The target was the TusC homolog from Aliivibrio fischeri: MNRLGFVFQSAPHSTSKGREGLDAILAASAYSEDIQIFFIGDGVLQLLKNQEPEKILSRDYISGFKMLELYDLEEIFVCQNAMGNRGIKEEYLLIDVDSISNKDINEKLSQCDQIMVF

The starting nanobody, numbered sequentially along its chain, was: EVQLVESGGGLVQPGRSLTLSCAASGFTSDVLQKGWYRQAPGKQRELVAAITDTNINYADSVKGRFTISRDNAKNSIYLQMNSLRPEDTALYYCAIIELLEDDDDDLYIEEYWGQGTQVTVSS

The two are predicted to dock like this:
Amino acid sequence: MNRLGFVFQSAPHSTSKGREGLDAILAASAYSEDIQIFFIGDGVLQLLKNQEPEKILSRDYISGFKMLELYDLEEIFVCQNAMGNRGIKEEYLLIDVDSISNKDINEKLSQCDQIMVF
Amino acid sequence: EVQLVESGGGLVQPGRSLTLSCAASGFTSDVLQKGWYRQAPGKQRELVAAITDTNINYADSVKGRFTISRDNAKNSIYLQMNSLRPEDTALYYCAIIELLEDDDDDLYIEEYWGQGTQVTVSS
């Protein structure tokens, strides 16, 4: 079993890491059937519907996260505390996610065979 | 400050063994993953072996020949490399992934990498 954990923790406007992570997930989907995706810290901002491209130096990579649904990637988790600390409700997000606790995130990440961080 | 120092690399003949060591300092509360990676010239860095709380994982190319282990009292991880082949020639890196919480219970991850130790398998 090769369970891959992908963790997004960077804000969308300050780095290209969101694009890099999305590209890595889509590439990995070709050879792994067990992919878990996590948004923690500022990473939850990557999923907001109301991204303003002109304020972000990267192109339309935020809308690219909708590609996860097209690829049937269903194990997508967000940190409850990250959402709460930032006033974000699940209805504000581009895609359906599971909002889970810090304990649950730790447990799921500890069960991954490989973790990549963005 | 977390520091990782690899040692044990060198030049060896095919079929021989080496043990790599990685000494970690600077401490963490929740280490998610400890591992060994390697990078041959002109190739991408690849996972060799990793330890998490629940699993040990090896690259297919090293299964049965390499063994990862740890000594928590010394904050060290090891890679026992047996039956070495020329294709195992690479710069070997130790890496640690740590999960942390700040004062607001916000989670974040830190990645730490060593400088690498060269392993060369040649006649």

All structures and effects on binding were predicted by computer, not measured.

The first trial made D105G in CDR3, where the backbone of Asp105 hydrogen-bonded to the target's Asn81 and Asn102. This edit had a roughly neutral influence on predicted binding, so the starting design remained the current lead. Glycine kept both bonds, presumably because neither needed a side chain.

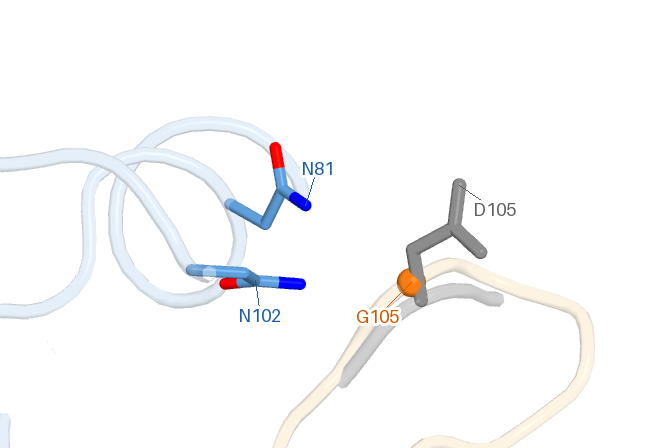
D105G is shown with target Asn81 and Asn102, the old side chain in gray, the new residue in orange and the target's residues in blue. Here and below, any dashes link polar atoms that lie close in one sampled model; a bond that most other predictions lack is treated as absent in the text.

Next came T54E in CDR2, where Thr54 only grazed the target's Ser110. The edit tended to worsen modelled binding and was dropped. Glutamate found no lasting partner, and binder Glu111 lost contact with target Val117. An unpaired charge at the rim may have been costly.

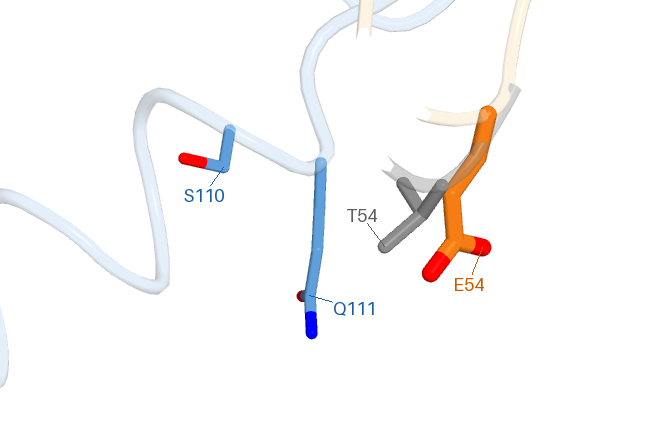
T54E is shown with target Ser110 and Gln111.

L107S replaced a CDR3 leucine that lay against the target's Ile40, Cys79, Asn102 and Ile105. According to the prediction, the binder held the target about as well as before, and the edit was not kept. Serine gave up the packing but hydrogen-bonded to target Asn102, which may have compensated.

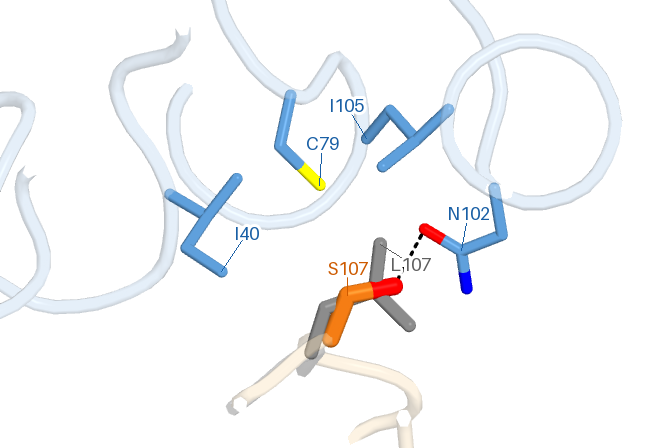
L107S is shown with target Ile40, Cys79, Asn102 and Ile105.

The fourth trial paired T52Y in CDR2 with E111L in CDR3. Thr52 had brushed the target's Ser110 and Cys112, while Glu111 rested on target Val117. For this variant, predicted affinity declined, and neither edit was kept. Leucine stayed on Val117, and tyrosine spread across target Asp113, Gln114 and Ile115, hydrogen-bonding to the backbone there. These added contacts did not explain the decline.

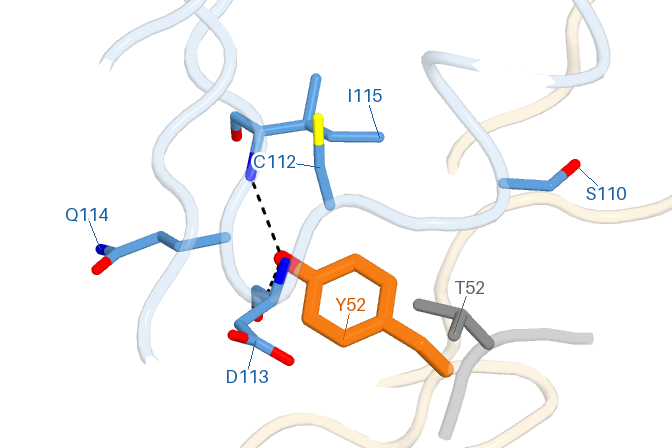
T52Y is shown with target Ser110 and Cys112 through Ile115.

I109W changed a CDR3 isoleucine that nestled among the target's Val7, Ile40 and Val117 while its backbone bonded to target Gln9. The edit strongly disfavored predicted binding and was discarded. The nanobody could no longer be placed reliably, which suggested that tryptophan's rigid rings were too large for this hydrophobic patch.

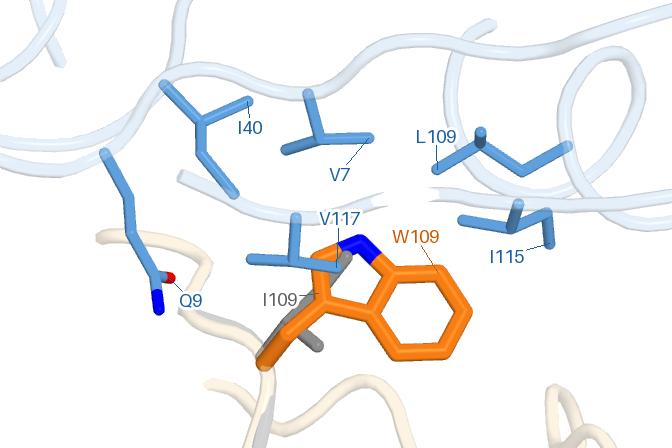
I109W is shown with target Val7, Gln9, Ile40, Leu109, Ile115 and Val117.

T52Y was then tried alone, again replacing the threonine that skimmed target Ser110 and Cys112. It tended to worsen computed binding and was set aside. This time tyrosine leaned on the target's Leu109 and Ser110 and hydrogen-bonded to the latter. The ring was thus unfavorable even without E111L, perhaps because its bulk disturbed the seating of CDR2.

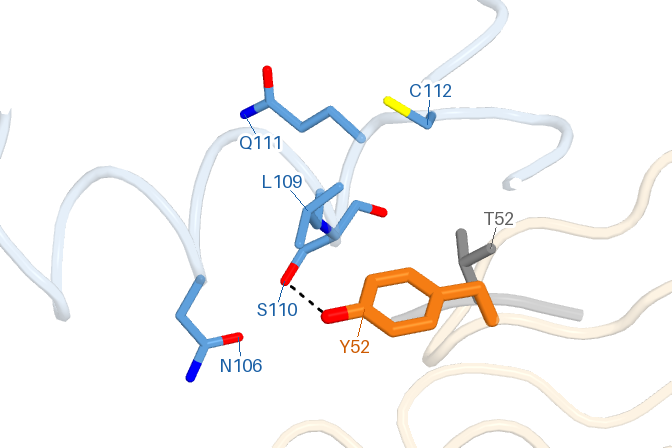
T52Y is shown with target Asn106 and Leu109 through Cys112.

D105T revisited the aspartate whose backbone bonded to target Asn81 and Asn102. By the prediction, the binder was little better or worse at holding the target, and the current lead stood. Threonine preserved those bonds and added another to Asn81, suggesting again that the backbone mattered most here.

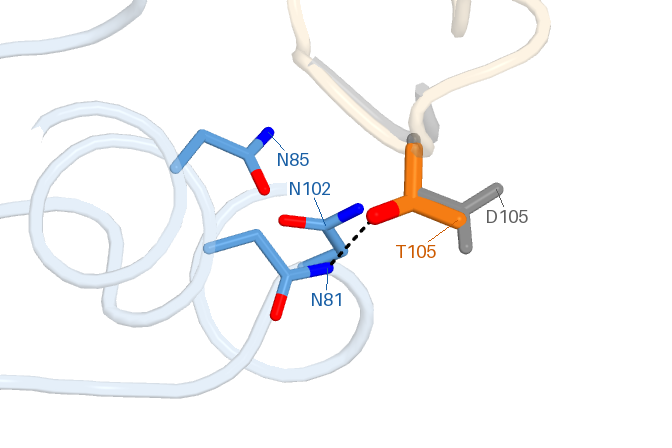
D105T is shown with target Asn81, Asn85 and Asn102.

In CDR1, L32I altered a leucine that sat against the target's Leu109 and Ile115. Predicted affinity improved slightly, and this variant became the current lead. Isoleucine kept both partners, while binder Asn55 gained a hydrogen bond to the backbone of target Gln111. Moving the side chain's branch point may have subtly adjusted the fit.

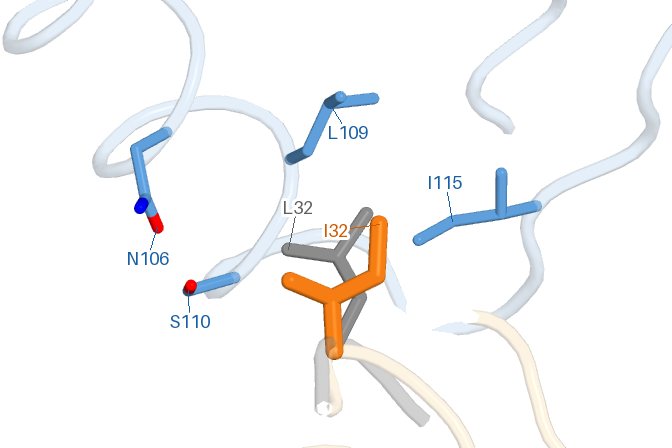
L32I is shown with target Asn106, Leu109, Ser110 and Ile115.

The ninth trial combined N55Y and I109H. Asn55 in CDR2 had bonded to target Gln111 and touched Asp113, while Ile109 covered the target's Val7, Ile40 and Val117. Together the edits strongly disfavored modelled binding and were dropped. No dependable bound arrangement emerged. Polar histidine may have suited the hydrophobic patch poorly, but tyrosine could equally have disrupted CDR2.

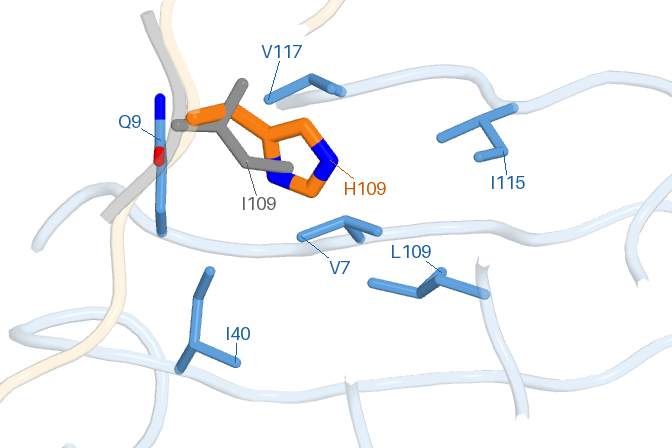
I109H is shown with target Val7, Gln9, Ile40, Leu109, Ile115 and Val117.

Then came T52V with D105G. In the current lead, Thr52 hydrogen-bonded to the backbone of target Ser110 and Cys112, and Asp105 still held target Asn81 and Asn102. The pair tended to improve predicted binding, and both edits were carried forward. Valine packed against the target's Ser110, Cys112 and Ile115, glycine kept the backbone bonds, and binder Asn55 gained a bond to target Cys112, though some contacts elsewhere were lost. A compact nonpolar valine plausibly suited this spot, given that D105G alone had been neutral, but T52V was never tested separately.

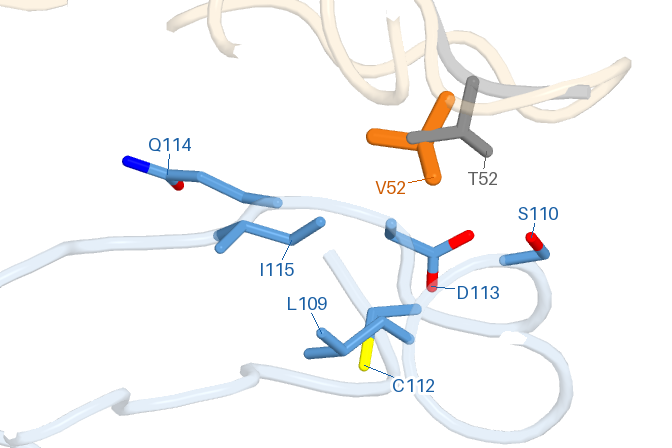
T52V is shown with target Leu109, Ser110 and Cys112 through Ile115.

S29G and I97L followed together. Ser29 in CDR1 had no stable contact, and Ile97 in CDR3 only just reached the target's Ile115 and Val117. According to the prediction, the binder became slightly better at holding the target, making this the current lead. Gly29 remained out of contact, while Leu97 settled onto both hydrophobic residues. Leucine's shape may have closed a gap, although glycine could also have eased its own loop.

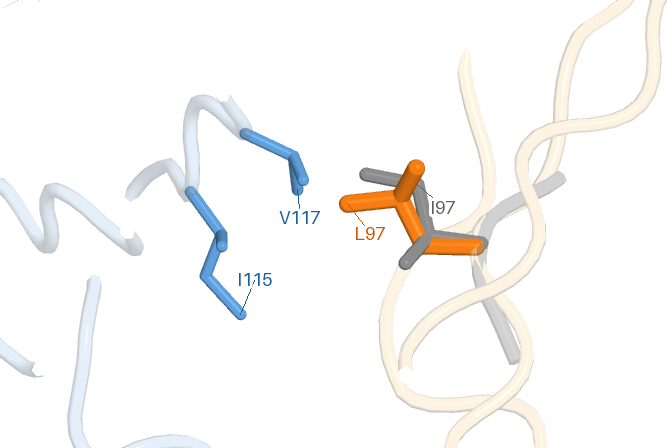
I97L is shown with target Ile115 and Val117.

E101N replaced a CDR3 glutamate that hydrogen-bonded to the target's Asn102. For this variant, computed affinity held about steady, and the current lead was unchanged. Asparagine bonded to the same partner, so the contact apparently did not require a negative charge.

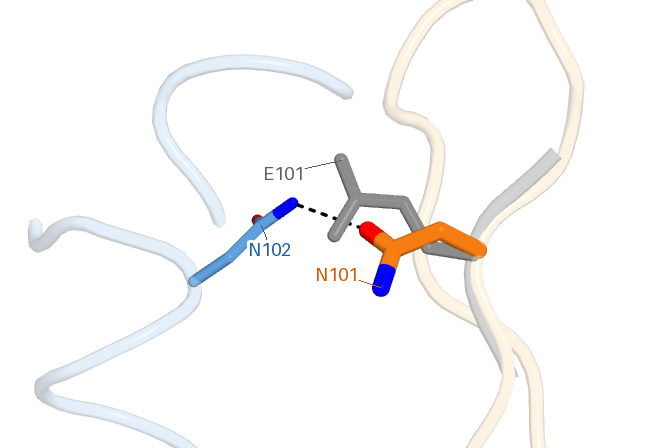
E101N is shown with target Asn102.

The next trial joined V52A and L107T. Val52 had fitted against target Ser110, Cys112 and Ile115, and Leu107 against target Ile40, Asn102 and Ile105. These edits strongly disfavored predicted binding and were discarded. Threonine retained leucine's partners, but alanine scarcely reached the target, and binder Asn55 lost its bond to target Cys112. Since serine had been tolerated at binder position 107, lost packing at 52 seemed the likelier cause, though neither edit was isolated.

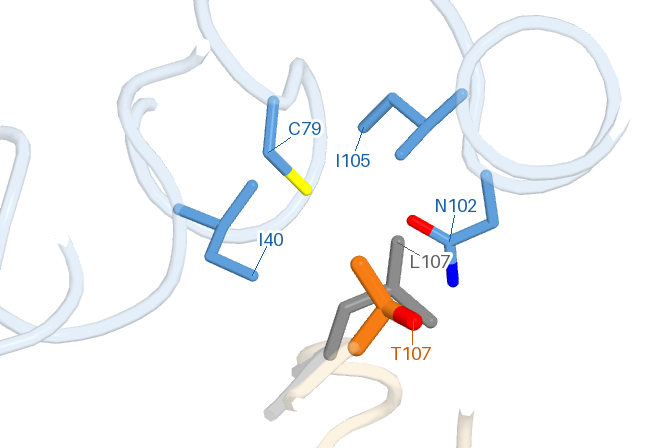
L107T is shown with target Ile40, Cys79, Asn102 and Ile105.

N55L removed the asparagine that bonded to the backbone of target Gln111 and Cys112 and lay against Asp113. It tended to worsen modelled binding and was not kept. Leucine merely rested on Gln111. Its side chain could not hydrogen-bond to the target's backbone, which probably accounted for the loss.

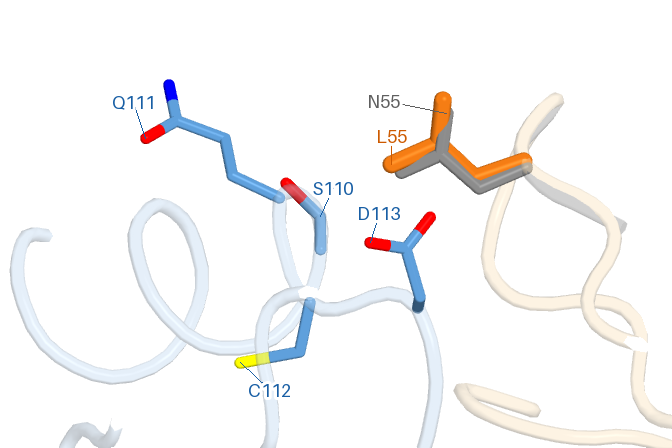
N55L is shown with target Ser110 through Asp113.

In CDR1, D30N was paired with the reversion I32L. Asp30 had hydrogen-bonded to target Asn106, and Ile32 touched target Ile115. The prediction left the binder about equally able to hold the target, so the current lead stood. Asparagine kept the bond and leucine added target Leu109, while some packing elsewhere disappeared. Isoleucine's earlier small advantage may have depended on its surroundings or been masked by D30N.

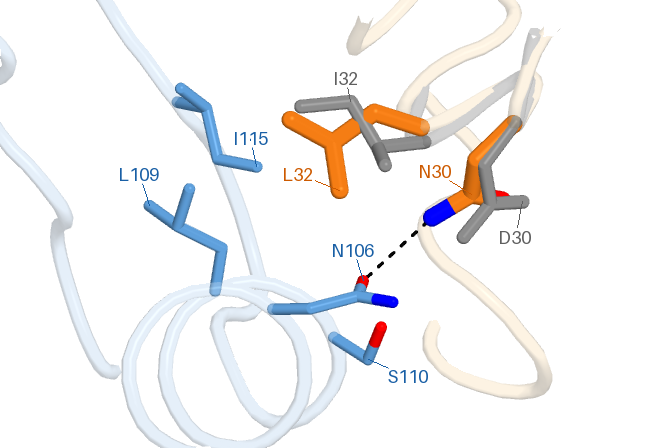
I32L and D30N are shown with target Asn106, Leu109, Ser110 and Ile115.

Y108S shortened a CDR3 tyrosine that made only glancing contact with the target's Gln9 and Ile40. Predicted affinity held roughly steady, and the edit was not adopted. Serine touched the same residues just as lightly, so the ring seemed to contribute little.

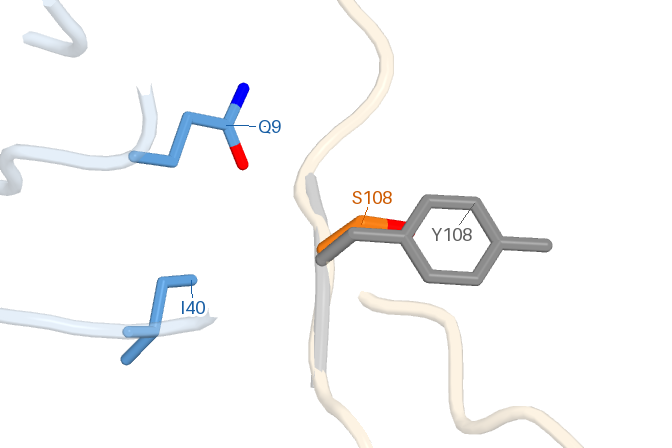
Y108S is shown with target Gln9 and Ile40.

Y108S then returned alongside D30T, changing both that lightly engaged tyrosine and the aspartate bonded to target Asn106. The pair had a roughly neutral influence on computed binding and was left behind. Serine still brushed target Gln9 and Ile40, threonine had no lasting contact, and binder Asn57 lost its hydrogen bond to target Gln114. Both lost bonds appeared dispensable.

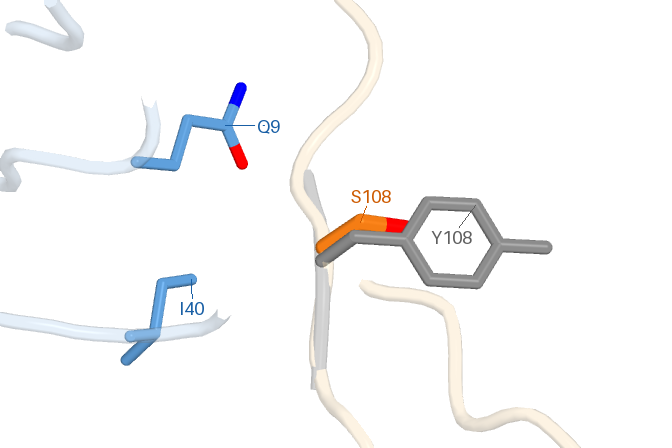
Y108S, from the variant with D30T, is shown with target Gln9 and Ile40.

Another trial combined D53H and I109V. Asp53 in CDR2 had leaned on target Ser110, and Ile109 on target Val7, Ile40 and Val117. The edits tended to leave predicted binding alone and were not kept. Histidine stayed on Ser110, while valine kept the backbone bond to target Gln9 but packed only against Val117. A slightly smaller aliphatic side chain thus seemed tolerable, at least in this pairing.

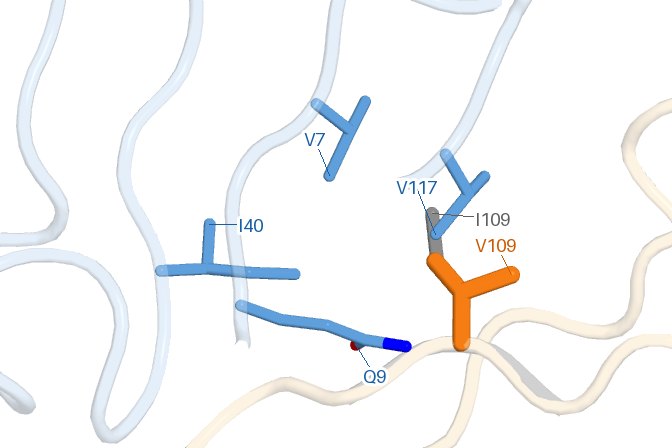
I109V is shown with target Val7, Gln9, Ile40 and Val117.

The best design overall carried S29G, L32I, T52V, I97L and D105G, had a confidently modelled interface, and was predicted to bind far better than the start: EVQLVESGGGLVQPGRSLTLSCAASGFTGDVIQKGWYRQAPGKQRELVAAIVDTNINYADSVKGRFTISRDNAKNSIYLQMNSLRPEDTALYYCAILELLEDDDGDLYIEEYWGQGTQVTVSS

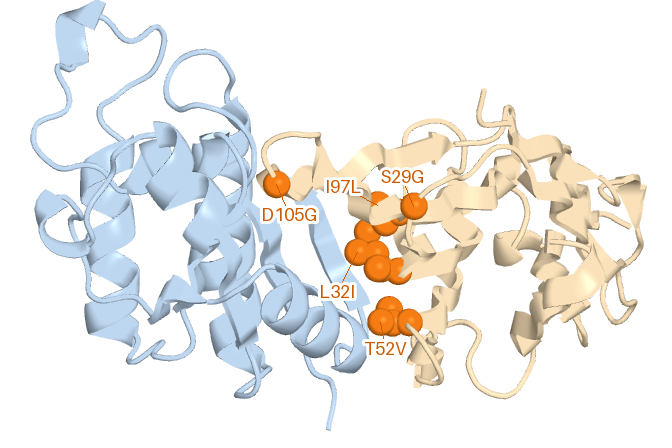
The final complex is shown with the target in pale blue, the binder in pale orange and the side chains that differ from the start as orange spheres.

The predictions favored a binder that covered the target's hydrophobic strand residues with medium-sized aliphatic side chains. That meant isoleucine or leucine at binder position 32 and valine at 52 against target Ile115, leucine at 97 against Ile115 and Val117, and isoleucine at 109 against Val7, Ile40 and Val117, with valine tolerated there. They also favored asparagine at binder position 55, bonding to the backbone of target Gln111 and Cys112.

In CDR3, binder position 105 held target Asn81 and Asn102 through its backbone with every residue tried, and binder Asp106 retained a salt bridge to target Arg86, whose importance went untested. Binder positions 30, 53, 101, 107 and 108 each accepted at least one substitution. The predictions argued against tyrosine at binder position 52, glutamate at 54, leucine at 55 and tryptophan at 109, and against the pairs N55Y with I109H and V52A with L107T. On this surface, they favored a close fit over added bulk.